# Designing a minibinder against a RelE/StbE toxin

The target is an addiction module toxin of the RelE/StbE family, from the Terrabacteria group. Its binding site spans several helices and a strand, with a hydrophobic patch lying between an acidic helix face and a set of lysines and arginines.

Target sequence: MKRLRFIPRKDFQKDLKELARIDKTIIDDVMADIDLLCENQQLPAEFMDHALTGRLEGYRDFHVRTPEKGKSPVESNDVVVIYRIVENKLIVVGLRVGSHSKLFNGLDSSVKYKNNRLKN

Starting binder, 76 residues: QFLSEFFKKKKLRKKLFKILRDLIYKLVKKNGPALEYYFDDDDDIEFDDGAEDEEDLFLKYYFKASRIFSDVFRKV

Predicted structure:
């Protein structure tokens, strides 16, 4: 089975830069999980990997960090990767990384999911 | 069995990416702009045309190096 290549978008890189200023070890966790995804083209159920709907149709997300029971989600304990596999090119495109609050409130991502990024 | 092996690989990869992160961060802090002589541009990794600070350079070269690491790891 061929390994996929990881292609971070500009917003993914910006997101990761912000996370690194909070907790540099997030980078290690994120990249280890992405590398395993690229190697296996899938993740175990523990990662809660699932397809997204609506404006994010065609993308998936998985959990890098999940808050401990009883703890509120914050940037350092709630880390999700939004990604897409492009099988005919053997790549994983990293769209965004961050907390549920940041990524799914719609404020930071509004322009990236319109027609002006990619035609198809 | 599969899950046990998967999580052993995850633990190893976290350790290796930490080492890579620490190394790239040191190189960028020490050699900043000069690093551009040692790494070819990667057409598949997009970079902004604007000014890059030290962390932008870190991420740029971290992703370039991580691709090389991933290729070596695949063969092993």
């Amino acid at each position: 089975m061929k390994r996929l290549r990881f292609i971070p978008r500009k917003d993914f890189q910006k997101d990761l830069k912000e996370l690194a200023r909070i907790d540099k070890t997030i980078i290690d966790d994120v990249m280890a999980d992405i590398d395993l995804l690229c190697e296996n083209q899938q993740l175990p159920a523990e990662f809660m990997d699932h397809a997204l709907t609506g404006r994010l149709e065609g993308y998936r997300d998985f959990h890098v960090r999940t808050p401990e029971k009883g703890k509120s989600p914050v940037e350092s304990n709630d880390v999700v990767v939004i990604y897409r596999i492009v099988e005919n090119k053997l790549i994983v495109v990293g769209l965004r990384v961050g907390s549920h609050s940041k990524l799914f409130n719609g404020l930071d991502s509004s322009v990236k999911y319109k027609n002006n990024r990619l035609k198809n | 069995q599969f899950l046990s092996e998967f999580f052993k690989k995850k633990k190893l990869r976290k350790k290796l990416f930490k080492i890579l992160r620490d190394l790239i961060y040191k190189l960028v802090k020490k050699n900043g702009p000069a690093l551009e002589y040692y790494f070819d541009d990667d057409d598949d990794i997009e970079f902004d045309d604007g000014a890059e600070d030290e962390e932008d350079l870190f991420l740029k070269y971290y992703f370039k190096a991580s691709r090389i690491f991933s290729d070596v790891f695949r063969k092993v």

The binder meets this site with its first helix, its third helix and a loop. All structures and binding outcomes here come from computer prediction, with none measured in a laboratory. Each round makes replacements in the incumbent, the best binder so far.

## The hydrophobic patch and its charged borders

Round 1 tries F6L+F63Y. Binder Phe6 rests on target Leu36, Leu43, Pro44 and Phe47, while binder Phe63, on the third helix, sits in a patch of target Phe6, Pro8, Phe12, Gln13, Leu16 and Met31. Predicted binding is greatly reduced, and no reliable complex emerges. Leucine may fill too little space, or the added hydroxyl may be costly to bury.

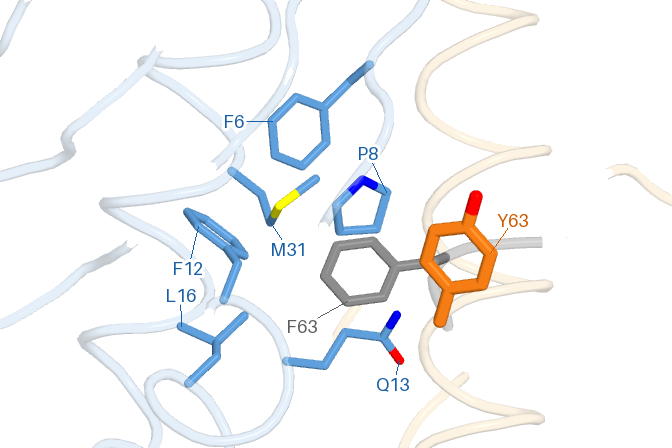
F63Y overlaid on the earlier pose near target Phe6, Phe12 and Met31, with the old side chain gray, the new one orange and target residues blue. The close-ups each come from a single predicted structure, whose polar contacts are dashed; the discussion ignores those that don't recur across predictions.

Round 2, D53Q+D56I, replaces two binder aspartates that form salt bridges with target Lys17. Computed binding goes down sharply. The binder's placement becomes uncertain, plausibly because neither new residue can balance the lysine's charge.

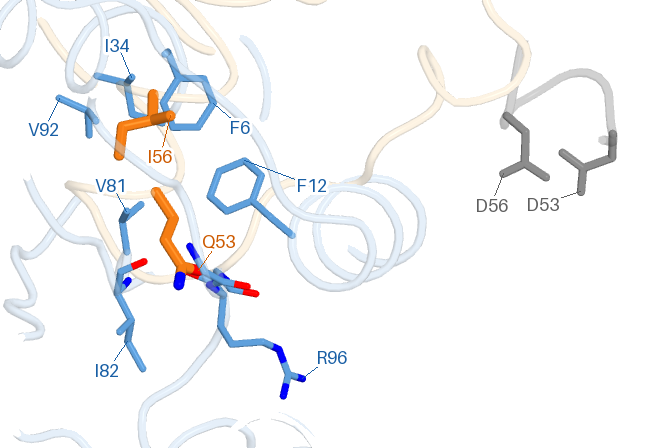
D53Q+D56I overlaid on the earlier pose, with target residues including Phe6, Phe12 and Ile34.

In round 3, K18M+F63L changes a lysine touching target Asp28 and the ring in the hydrophobic patch. The variant scores far below the incumbent, without a dependable pose. Leucine probably covers less of the patch, though the lost charge may also matter.

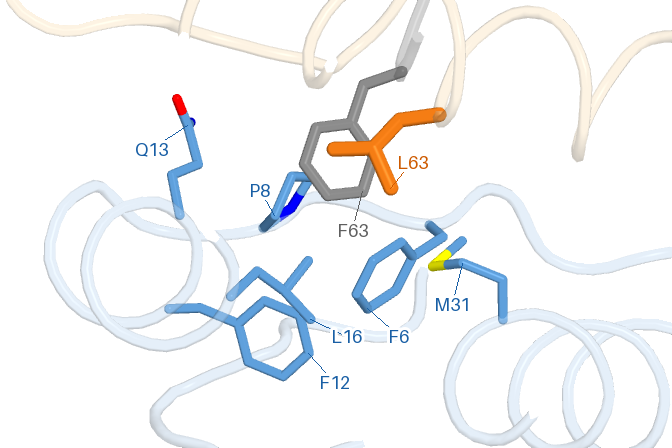
F63L among target Phe6, Pro8, Phe12 and Leu16.

Round 4 tests K18R+R67W, at the same lysine and at a binder arginine lying against target Arg5. Predicted binding is much reduced. Binder Trp67 still meets that arginine, but Arg18 only grazes target Asp28, and binder Lys9 loses its bridge to target Glu39. These losses may outweigh any relief from charge repulsion.

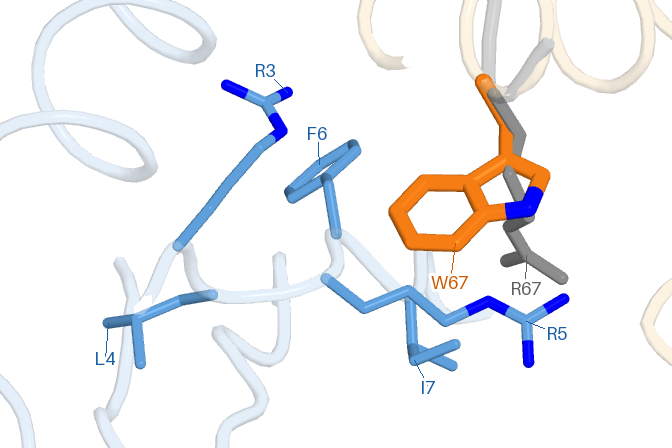
R67W beside target Arg3, Arg5 and Ile7.

## The acidic face and the third helix

Round 5 brings K10R+F17Y to the first helix. Binder Lys10 pairs with target Asp33 and touches Leu36; binder Phe17 lies on target Met31, Ala32 and Asp35. Predicted binding is improved, and both replacements carry forward. Arg10 keeps the lysine's contacts, reaches target Phe47 and hydrogen-bonds to the backbone of target Val64, while Tyr17 adds a hydrogen bond to target Asp35. The broad guanidinium group, the hydroxyl or both could be responsible.

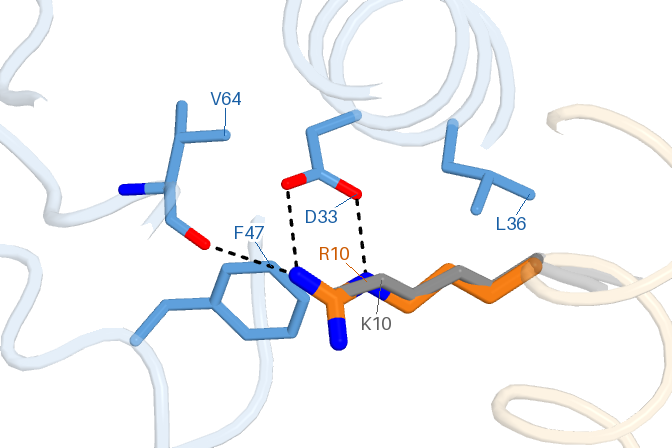
K10R with target Asp33, Leu36, Phe47 and Val64.

Round 6, K9T+F63Y, alters the patch ring and a lysine that touches target Leu36 and bridges to target Glu39. Computed binding goes down steeply, leaving no trustworthy pose. Tyrosine is the factor shared with round 1, although threonine also gives up a charge pair.

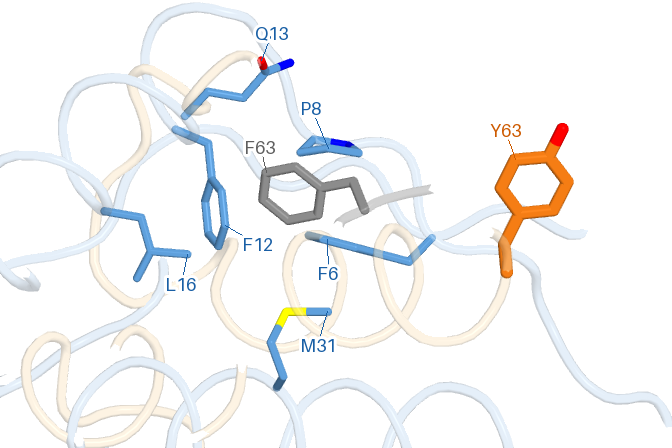
F63Y overlaid on the earlier pose, beside target Pro8, Phe12 and Met31.

Round 7 combines L59Q+F63L, where binder Leu59 leans on target Lys17 one turn from the patch ring. This design scores far below the incumbent. It has no convincing placement, perhaps because both changes take hydrophobic surface from the third helix.

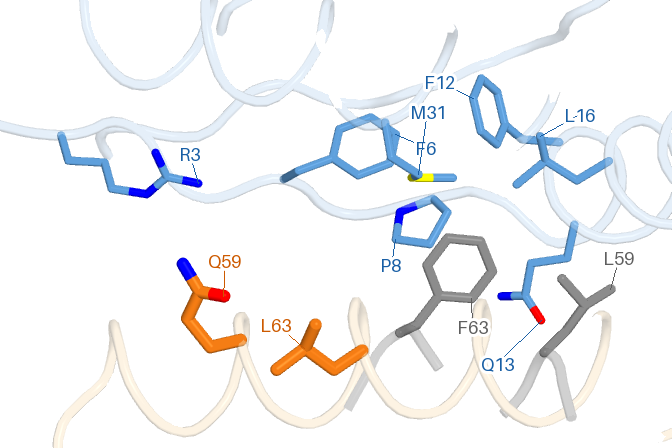
L59Q+F63L with target Phe12, Gln13, Leu16 and Met31.

Round 8 makes L59I+D71P, changing that leucine and an aspartate with no lasting target contact. Computed binding goes up, and this variant becomes the incumbent. Binder Ile59 touches target Gln13 and Leu16 as well as Lys17, suggesting that its branching fits better. Binder Pro71 makes no steady contact but could reshape the helix, so the credit cannot be divided.

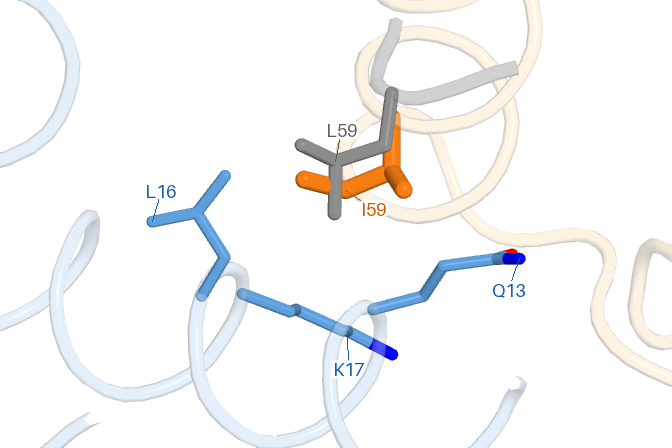
L59I against target Gln13, Leu16 and Lys17.

## Salt bridges along the helices

In round 9, K14I+R74K replaces a lysine bridging to target Asp29 and an arginine bridging to target Asp35 near Arg3. Predicted binding is essentially unchanged, so the incumbent stays. Binder Ile14 still covers target Asp29 and Ala32, and Lys74 moves to target Glu39. Those two bridges appear dispensable.

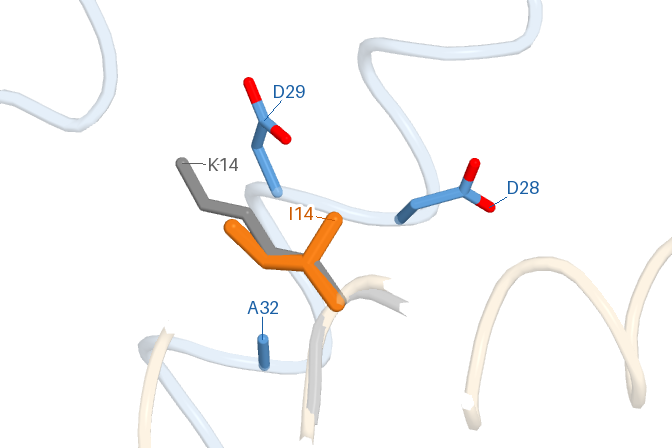
K14I beside target Asp28, Asp29 and Ala32.

Round 10 is R10K+E46K. Binder Arg10 contacts target Asp33, Leu36, Phe47 and Val64; the loop's Glu46 pairs with target Lys10 and makes a backbone hydrogen bond to target Gln13. Predicted binding is strongly reduced. The restored lysine misses target Phe47 and Val64, and binder Lys46 loses steady contact. Shorter reach and charge repulsion are both plausible causes.

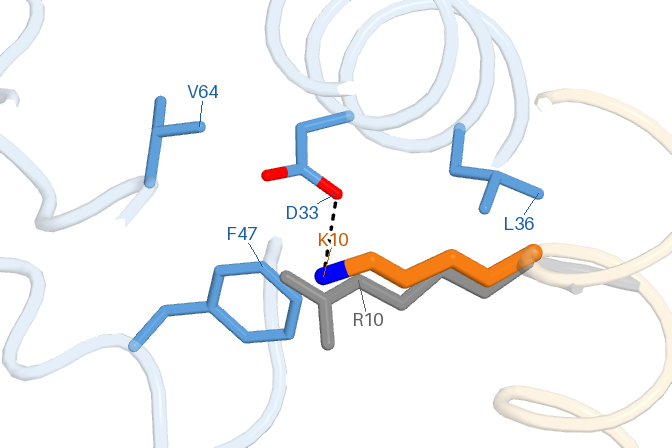
R10K with target Asp33, Leu36, Phe47 and Val64.

Round 11 tries R21W+R74S. Binder Arg21 bridges to target Asp28 and hydrogen-bonds to the backbone of target Lys24, while binder Arg74 pairs with target Asp35. The variant scores below the incumbent. Trp21 lies across target Ala20, Lys24 and Ile27, and Ser74 hardly reaches the target. Since round 9 tolerates losing the bridge at position 74, the missing polar bonds at 21 are the likelier cause.

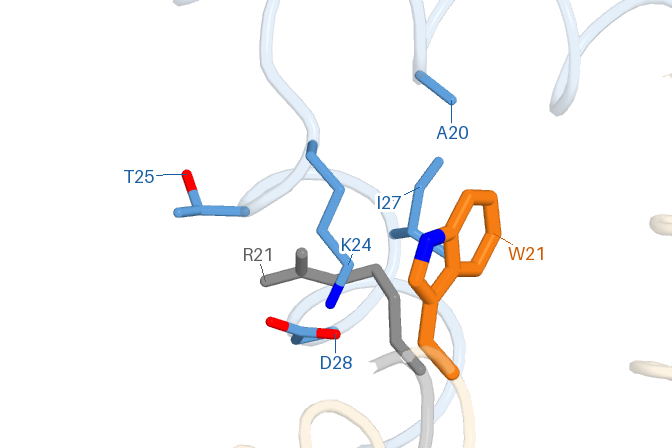
R21W near target Ala20, Lys24, Ile27 and Asp28.

## Aromatic side chains and the target's strand

Round 12, Y17F+Y25F, removes hydroxyls from binder Tyr17, on target Met31, Ala32 and Asp35, and binder Tyr25, on target Lys24. Computed binding holds about level, and the incumbent remains. Phe17 keeps the same partners while Phe25 loses steady contact, suggesting that neither hydroxyl matters much.

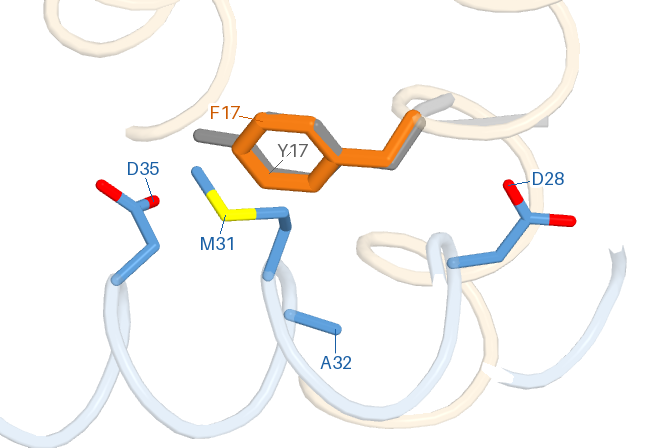
Y17F with target Asp28, Met31, Ala32 and Asp35.

Round 13 tests R67F+S70R. Binder Arg67 hydrogen-bonds to the backbone of target Phe6, and binder Ser70 just brushes target Asp35. Predicted binding is reduced. Arg70 settles against that aspartate, but Phe67 only skims the strand. A phenyl ring cannot supply the hydrogen bond, which may explain the drop.

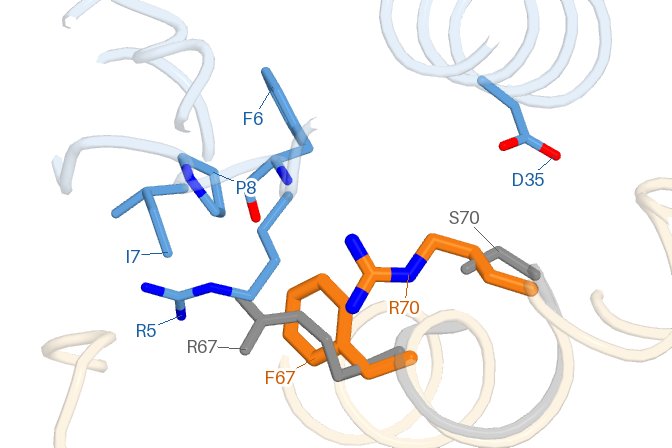
R67F+S70R near target Arg5, Phe6, Pro8 and Asp35.

In round 14, Y17F+D44E changes the tyrosine on the acidic face and a loop aspartate that bridges to target Arg5 and touches Ile7. Predicted binding is about unchanged, and neither replacement is kept. Both new residues retain their predecessors' contacts, so the longer acid seems to serve equally well.

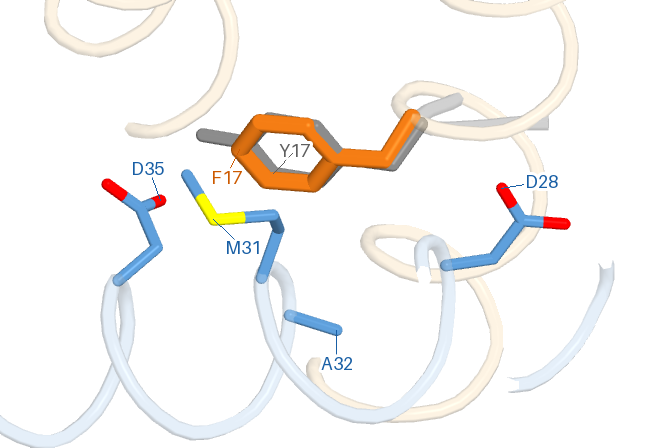
Y17F beside target Met31, Ala32 and Asp35.

Round 15, Y17F+I45S, pairs the same ring change with one at a loop isoleucine resting on target Pro8. Computed binding goes down. Ser45 makes no lasting contact, and binder Asp44 loses its bridge to target Arg5. Because Y17F is tolerated in rounds 12 and 14, the likely cause is the loss of a hydrophobic anchor for the loop.

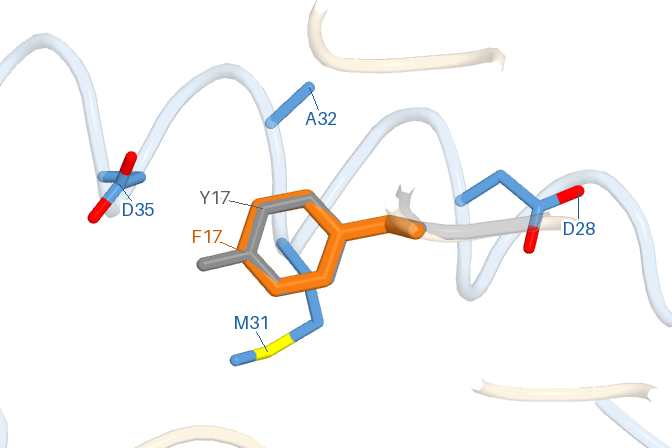
Y17F shown with target Asp28, Met31, Ala32 and Asp35.

Round 16 makes Y17V+F63P, replacing the rings on the acidic face and in the hydrophobic patch. It scores far below the incumbent. The binder shifts: Val17 still meets target Met31 and Ala32, but Pro63 touches only target Pro8. Proline probably leaves the patch unfilled and may distort the helix.

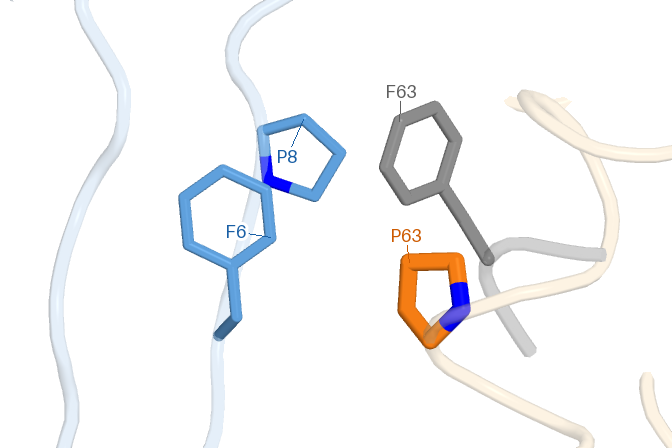
F63P near target Phe6 and Pro8, with the old binder overlaid on the new pose.

## What the target wants

The best design is the round 8 variant, carrying K10R+F17Y+L59I+D71P. Its predicted binding is greatly improved over the start, and its interface is modelled with confidence.

Final binder: QFLSEFFKKRKLRKKLYKILRDLIYKLVKKNGPALEYYFDDDDDIEFDDGAEDEEDLFIKYYFKASRIFSPVFRKV

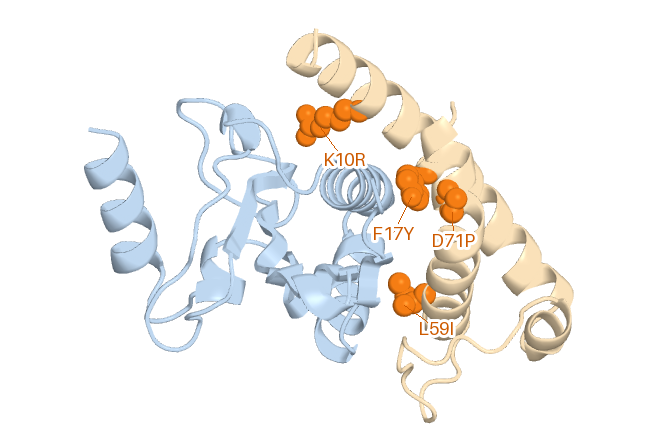
The final complex, with the target pale blue, the binder pale orange and side chains that differ from the start as orange spheres.

Replacements come in pairs throughout, so lessons about single positions are inferences. The predictions favor phenylalanine at binder position 63, isoleucine beside it at 59 and a hydrophobic loop residue at 45. On the first helix, they favor phenylalanine at 6, phenylalanine or tyrosine at 17, and arginines at 10 and 21, each combining a salt bridge with a bond to the target's backbone. Acids at binder positions 44, 46, 53 and 56 suit target Arg5, Lys10 and Lys17.

Binder positions 14, 25 and 74 appear more forgiving. The predictions argue against tyrosine, leucine or proline at 63, aromatic rings in place of Arg67, and removing or reversing the negative charges that face the target's lysines.